Antibody substitutions against a DUF2007 domain-containing protein

The target is a DUF2007 domain-containing protein from Alphaproteobacteria.

Target sequence: MIEVHRTNDPVEMSFVQAVLKEAGIKTFVTDDQTSSLYGGSLKQLRPRLMVADDDAEEAKRLLKEAFAEIAKSEGA

Starting antibody Fv, numbered sequentially along each chain: VH: QVQLQQWGAGLLKPSETLSLTCAVYGGSDGIYDYSWIRQPPGKGLEWIGEISESGSATYNPSLKSRVTMSVDTSKNQFSLKVSSVTAADTAVYFCARAEEGTYNYDVWGKGTTVTVSS VL: QSVLTQPPSASGTPGQRVSISCSGSSSSLRYKIVWWYQQLPGTAPKLLIFNNWNRPSGVPDRFSGSKSGTSASLAISGLRSEDEADYYCAAVAFSLKILVFGTGTKVTVL

Structure prediction before any mutation:
């Protein structure tokens, strides 16, 4: 399993999962160990978006494209 | 078990300030964001904005210049003010709550009808 | 200026399937997350679907959400008279933190 994204924003996490789901890539969300040690809010700890090793390069490419498109549409 | 109760003046004249308050009863663990949503008679829903428990607010850009939200955590209350009202501000105003950052508005007040006379 | 467009009305007979579309006019829903709300006459809205297709506890599985490219859809299978209500989509562009409601759809059960 390879980490391809990390965020504490629930809507951002849902967005990146939806991008990868549209491409047929299975995703898994895990908390890191820091989250369990502090018992803290999601703002202090950043859940990780994980994919299978074979999917990692395509997943990173798709996410990079998606964020680039968001930046262009919001800059207009 | 959690409930939102809302109140405020229901009849206003043009140029007055609309002021509504919403109180949280039945409490639950967690951190929440609070919102006001309005609905003109026979029309759709319009999101006015959202405020965090820390007082950080985001507003609908079309209303931002006239809208202020506030939170009073000691009273479990949050409030809406809309300045310089016109007939276009006539609506049912709802308060709502979502778990922090989720926009899952799963708890709503019953609504307050606000009428701006001509 | 973001607008989420829905058909003004939809109808069906008991037991039928009704679908309601939601589409963006100036930007693709591809980069947004979608919610669905039900509003029974004279009441506050109720959350039906969050995160494109998830149902909250207590929402029957005959309500389903889907999202594809530039549009989203709510489907009501096994239509019942109690489903007669207004339905609204909503979307958030996570980078802007601004929520927009759709224009609303009145569902009539014949």
């Amino acid at each position: 399993m390879i980490e391809v994204h990390r965020t504490n924003d629930p809507v951002e996490m849902s967005f990146v999962q939806a991008v990868l789901k549209e491409a047929g890539i299975k995703t898994f969300v895990t908390d890191d160990q820091t989250s369990s040690l502090y018992g803290g809010s999601l703002k202090q700890l950043r859940p990780r978006l994980m994919v299978a090793d074979d999917d990692a390069e395509e997943a990173k490419r798709l996410l990079k494209e998606a964020f680039a498109e968001i930046a262009k549409s919001e800059g207009a | 078990q959690v409930q939102l109760q809302q109140w405020g003046a229901g009849l206003l004249k043009p140029s007055e300030t609309l002021s509504l308050t919403c109180a949280v009863y039945g409490g639950s663990d967690g951190i929440y964001d609070y919102s006001w949503i309005r609905q003109p008679p026979g029309k759709g829903l319009e999101w006015i904005g959202e405020i965090s428990e820390s007082g950080s607010a985001t507003y609908n850009p079309s209303l931002k210049s006239r809208v202020t939200m506030s939170v009073d955590t000691s009273k479990n209350q949050f409030s809406l003010k809309v300045s310089s009202v016109t007939a276009a501000d006539t609506a049912v105003y709802f308060c709502a709550r979502a778990e922090e950052g989720t926009y899952n508005y799963d708890v709503w007040g019953k609504g307050t009808t606000v009428t701006v006379s001509s | 200026q973001s607008v989420l467009t829905q058909p003004p009305s939809a109808s069906g007979t008991p037991g039928q399937r009704v679908s309601i579309s939601c589409s963006g006019s100036s930007s693709s829903l591809r980069y947004k997350i979608v919610w669905w709300y039900q509003q029974l006459p004279g009441t506050a809205p109720k959350l039906l679907i969050f995160n494109n297709w998830n149902r909250p506890s207590g929402v029957p599985d005959r309500f389903s959400g889907s999202k594809s490219g530039t549009s989203a859809s709510l489907a009501i299978s096994g239509l019942r008279s109690e489903d007669e209500a207004d339905y609204y989509c909503a979307a958030v562009a996570f980078s802007l933190k601004i929520l927009v409601f759709g224009t609303g759809t009145k569902v009539t059960v014949l």

Every structure and binding effect here is a computer prediction, not a measurement.

Light-chain F94, in CDR-L3, sits against target V11, E12, F15, F67 and I70. With F94->S, is binding tightened or loosened?

Result: Greatly loosened, by the look of the prediction. The mutant cannot be placed reliably on the target, and the starting design remains the parent, the best so far. A small, polar serine probably cannot cover this mostly hydrophobic patch.

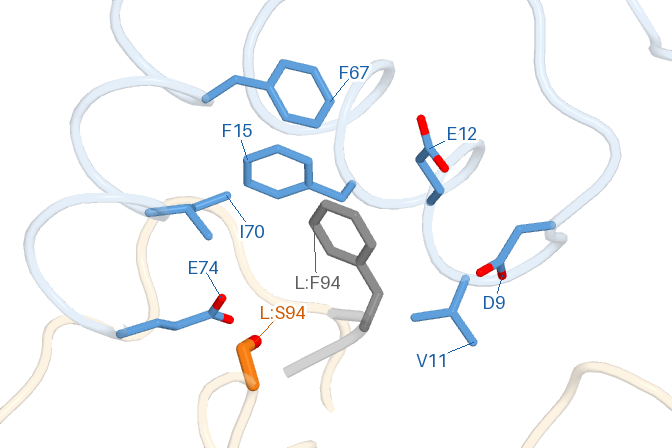
Light-chain F94->S overlaid on the parent's pose near target V11, F15, F67 and I70, with the old side chain gray, the new one orange and target residues blue. These views use one predicted model apiece and draw its polar contacts as dashes; the text counts only contacts that most of the models share.

Light-chain I33 touches target V11, S14 and F15, beside the patch under light-chain F94. Does pairing I33->L with F94->L leave the antibody binding better or worse than the parent?

Result: Far better, as predicted by the model, and this mutant becomes the parent. Light-chain L33 keeps target S14 and F15, while light-chain L94 keeps the whole patch. The backbone of light-chain residues 94 to 96 now hydrogen-bonds to target E74, and heavy-chain G101 gains a backbone-to-backbone hydrogen bond with target V11. The leucines may let the loops settle closer while preserving hydrophobic contact, though neither can be credited alone.

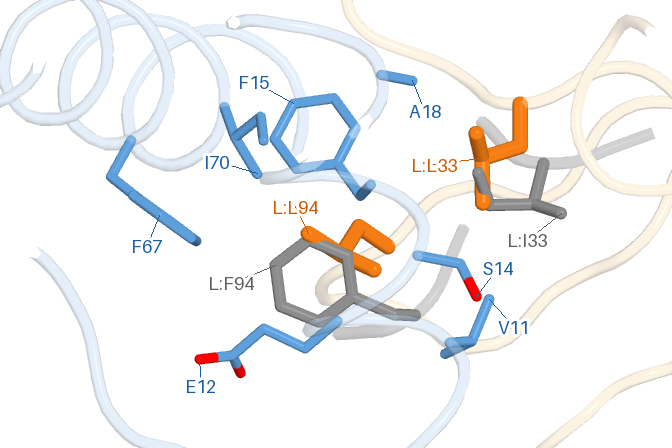
Light-chain I33->L and F94->L with target V11, S14, F15, F67 and I70.

Light-chain A93 rests against target E74. Does A93->Y damage binding?

Result: It doesn't; predicted binding is stable, and the parent is kept. The tyrosine also meets target E74, while heavy-chain G101 loses its bond to target V11. The larger ring finds no new partner, which may be why it adds nothing.

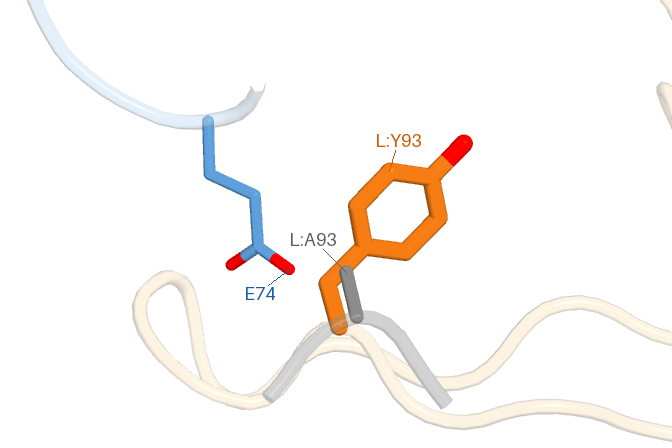
Light-chain A93->Y beside target E74.

Light-chain Y31, in CDR-L1, lies across target F15, A66, E69 and I70. How does the Y31->H mutant fare against the parent?

Result: It is predicted to fare about equally, and is not carried forward. Histidine keeps those contacts and hydrogen-bonds to target E69. One flat ring with a polar edge can apparently stand in for another.

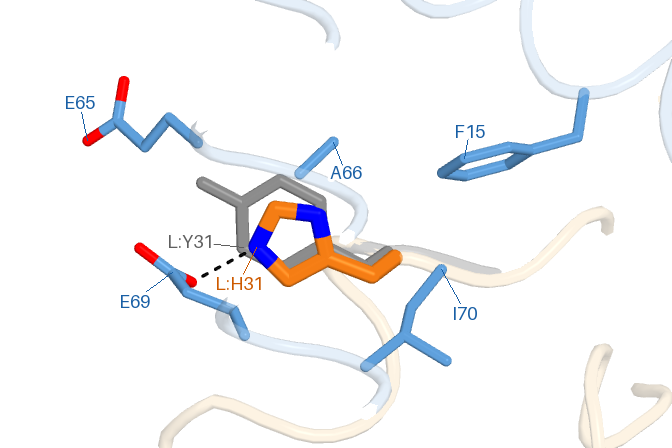
Light-chain Y31->H with target F15, A66, E69 and I70.

In CDR-H3, heavy-chain G101 bonds to the backbone of target V11, and heavy-chain T102 just grazes target P10. With G101->H and T102->Y, is binding tightened or loosened?

Result: Sharply loosened, according to the model. Both rings lean on target P10 and light-chain L33 reaches target V11, but the backbone bond is gone. The added bulk may push the loop out of position, though either substitution could be responsible.

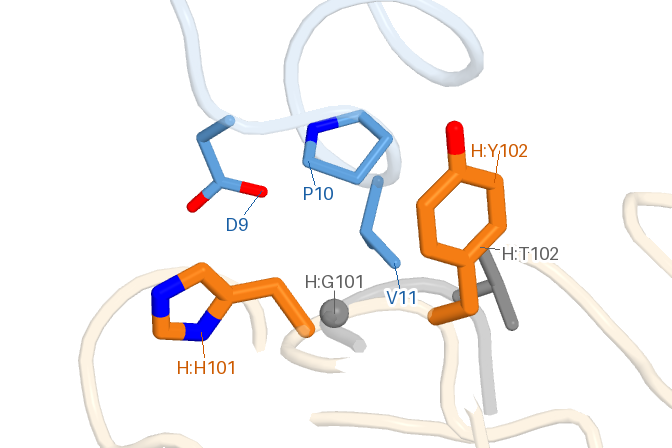
Heavy-chain G101->H and T102->Y with target D9, P10 and V11.

Now take heavy-chain T102->G alone, removing the side chain that brushes target P10. Is binding better or worse than the parent's?

Result: Worse, in the prediction. The glycine has no lasting contact with the target. So faint a lost contact hardly explains the drop; perhaps a second consecutive glycine makes the loop too flexible.

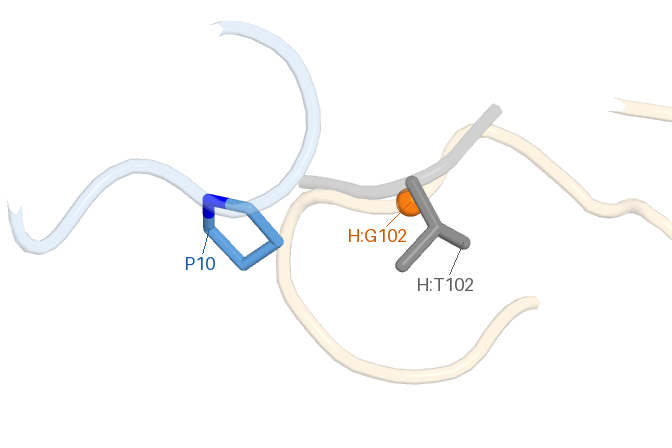
Heavy-chain T102->G near target P10.

Light-chain N52 only skims target A18, while light-chain S95 touches target E74 and bonds to it through the backbone. Do N52->Y and S95->N together damage binding?

Result: They do; predicted binding suffers badly. The tyrosine still hardly reaches target A18, and the asparagine trades target E74 for I70. Light-chain W35 loses target V11 as light-chain L33 picks it up. Giving up a hydrogen bond and setting a polar amide against a hydrophobic residue is a plausible cost, but the substitutions are not tested separately.

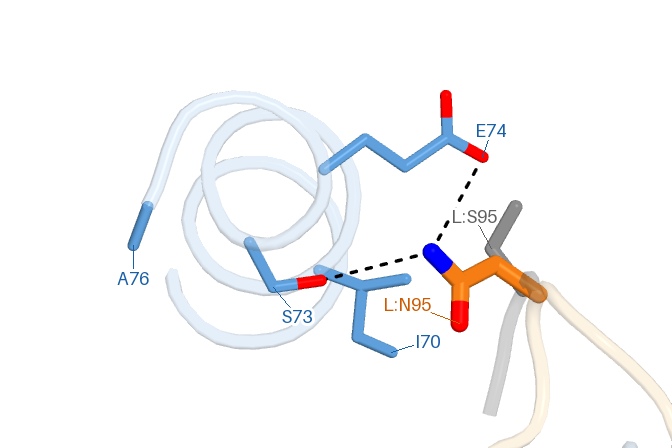
Light-chain S95->N with target I70, S73 and E74.

Consider heavy-chain G101->V, at the backbone link to target V11, with light-chain Y31->V, at the ring covering target F15, A66, E69 and I70. How does this mutant fare?

Result: It fares far worse in the calculation, which yields no trustworthy complex. Valine branches close to the backbone, so it might strain the glycine's loop, cover less surface than the tyrosine, or both.

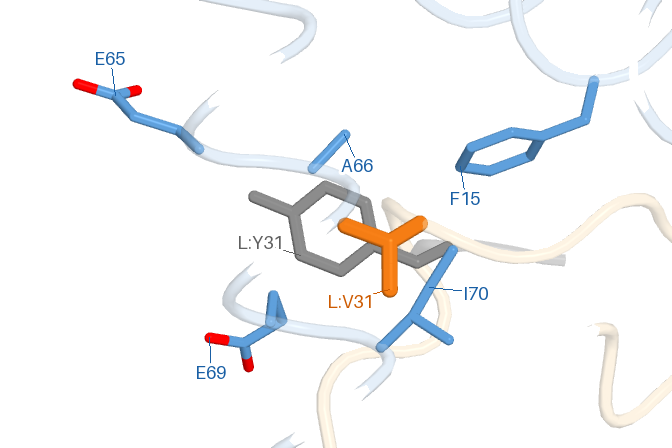
Light-chain Y31->V with target F15, A66, E69 and I70.

Heavy-chain Y103 presses on target V11, which also belongs to the patch under light-chain L94. With Y103->G and L94->V, is binding tightened or loosened?

Result: Much loosened, the model suggests, and the binding geometry is uncertain. Glycine removes a ring and valine has less reach than leucine, so together they probably strip hydrophobic cover from around target V11.

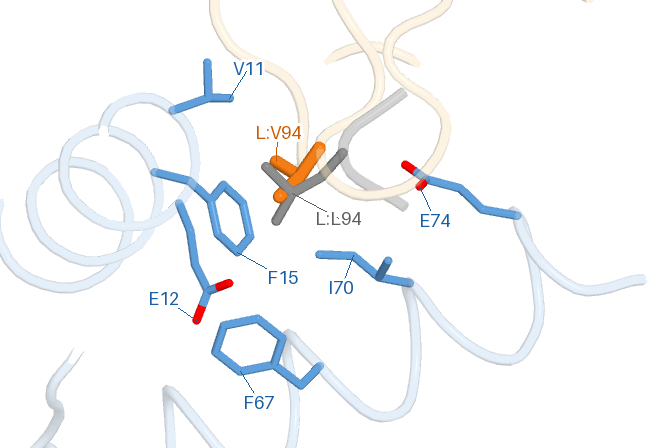
Light-chain L94->V with target V11, F15, F67 and I70.

Light-chain L94 nestles among target V11, E12, F15, F67 and I70. Does L94->H alone leave binding better or worse?

Result: Far worse, by prediction, with no dependable placement on the target. Histidine has ample size, so its polarity is the likelier problem. Taken with serine, it suggests that this site needs a hydrophobic occupant.

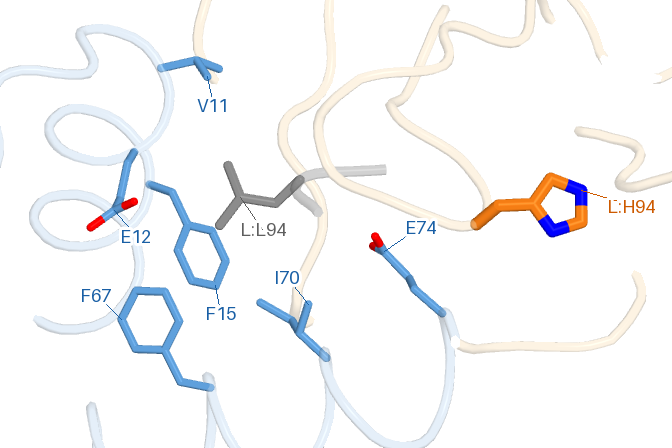
Light-chain L94->H overlaid on the parent's pose near target V11, F15, F67 and I70.

Return to heavy-chain Y103, whose side chain meets target V11. Does Y103->F damage binding?

Result: It doesn't; predicted binding improves, and this mutant becomes the parent. Phenylalanine touches the same valine, so the contacts alone do not explain the gain. Dropping the hydroxyl may spare the cost of drawing a polar group out of water.

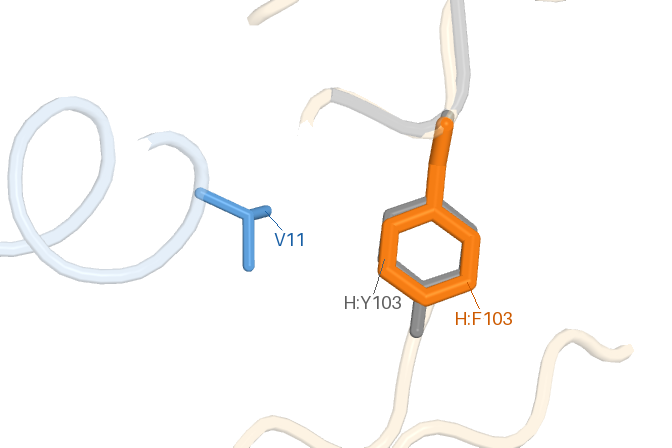
Heavy-chain Y103->F beside target V11.

Light-chain V92 has no consistent contact with the target, and light-chain S95 touches and hydrogen-bonds to target E74. How does a mutant with V92->L and S95->L fare?

Result: It is predicted to fare better, and both substitutions pass into the parent. Light-chain L92 reaches target V11, while light-chain L95 spreads over target I70, A71 and E74 and keeps the backbone bond. The longer side chains seem to extend the hydrophobic contact, though their separate shares are unknown.

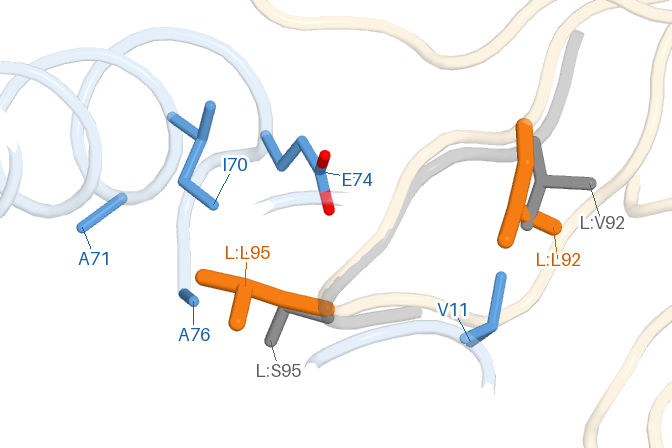
Light-chain V92->L and S95->L with target V11, I70, A71 and E74.

Light-chain Y31 still covers target F15, A66, E69 and I70, and light-chain N51 hydrogen-bonds to target S14. With Y31->S and N51->L, is binding tightened or loosened?

Result: Severely loosened, going by the prediction. Serine retains only target E69 and I70, and leucine touches target S14 without the hydrogen bond. Heavy-chain G101 and F103 lose target V11, and light-chain W53 loses target E22. A new salt bridge from light-chain R30 to target E69 does not compensate, nor does light-chain L33 meeting target V11. Losing ring and amide together appears to shift the whole interface.

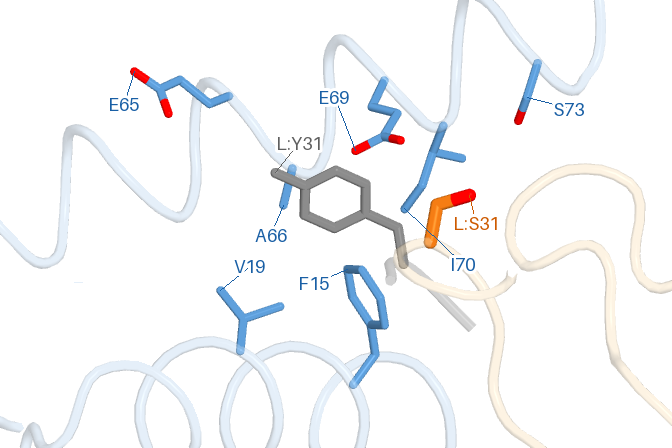
Light-chain Y31->S with target F15, A66, E69 and I70.

Heavy-chain I31 makes no stable target contact, unlike light-chain Y31 on target F15, A66, E69 and I70. Does combining heavy-chain I31->L with light-chain Y31->H damage binding?

Result: It doesn't; computed binding holds about level, and the parent stays. The leucine remains unengaged, while histidine hydrogen-bonds to target E69 and lets go of target I70. Again, a ring seems sufficient here.

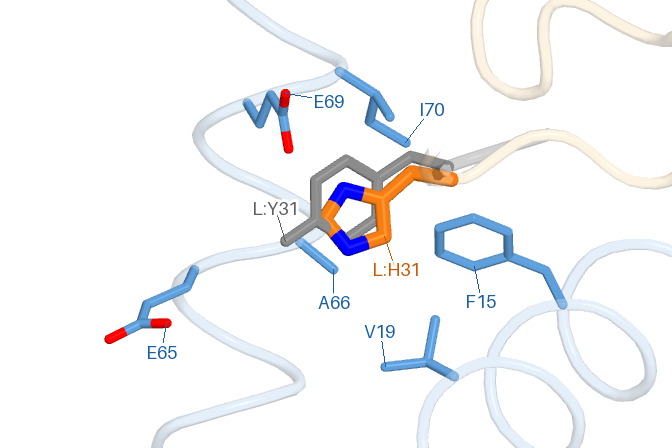
Light-chain Y31->H with target F15, A66, E69 and I70.

Heavy-chain G101 holds target V11 backbone to backbone. Does G101->S leave binding better or worse than the parent's?

Result: Neither; predicted binding looks about equal, so glycine stays. Serine preserves that bond, adds one to target D9 and touches target P10. A small side chain evidently fits, but extra contacts need not bring a net gain.

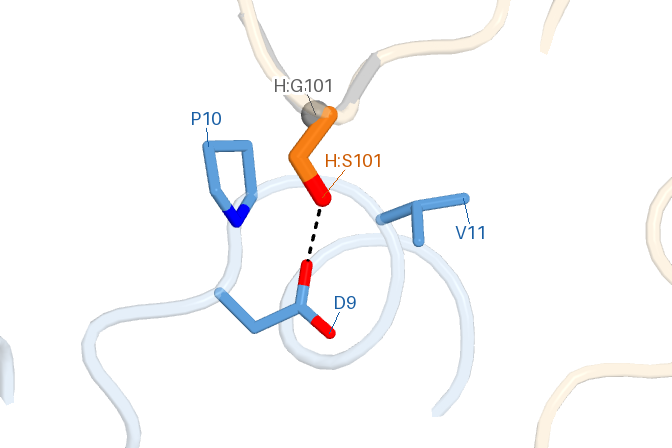
Heavy-chain G101->S with target D9, P10 and V11.

The best design overall carries heavy-chain Y103->F and light-chain I33->L, V92->L, F94->L and S95->L. Its interface is modelled with confidence, and it is predicted to bind far better than the start.

Final sequence: VH: QVQLQQWGAGLLKPSETLSLTCAVYGGSDGIYDYSWIRQPPGKGLEWIGEISESGSATYNPSLKSRVTMSVDTSKNQFSLKVSSVTAADTAVYFCARAEEGTFNYDVWGKGTTVTVSS VL: QSVLTQPPSASGTPGQRVSISCSGSSSSLRYKLVWWYQQLPGTAPKLLIFNNWNRPSGVPDRFSGSKSGTSASLAISGLRSEDEADYYCAALALLLKILVFGTGTKVTVL

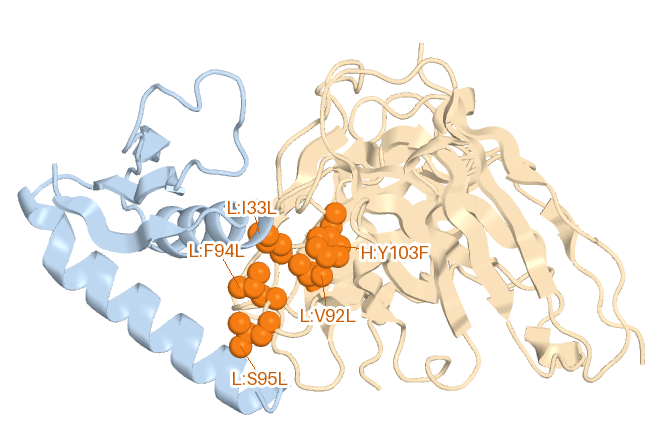
The whole final complex, with the target pale blue, the antibody pale orange and side chains that differ from the start as orange spheres.

What, then, does this target want? The predictions favor hydrophobic cover over target V11, F15, F67 and I70, centered on a leucine at light-chain 94. Leucines at light-chain 33, 92 and 95 surround it, each introduced as part of a favorable pair. Phenylalanine is preferred to tyrosine at heavy-chain 103, and light-chain 31 does well with a ring, either tyrosine or histidine.

Around that center, the favored design keeps backbone hydrogen bonds from light-chain 94 to 96 to target E74, and from a small residue at heavy-chain 101 to target V11. Light-chain N51 bonds to target S14. Light-chain W35 and W53 add packing, and light-chain K67 and K97 form salt bridges with target E22 and D9 respectively, though these tryptophans and lysines are never varied.

The predictions argue against polar side chains at light-chain 94 and glycine at heavy-chain 102. With less certainty, since the evidence comes from paired substitutions, they also discourage bulk at heavy-chain 101 and 102, removing the ring at heavy-chain 103 or light-chain 31, and the light-chain substitutions N51->L, N52->Y, L94->V and S95->N.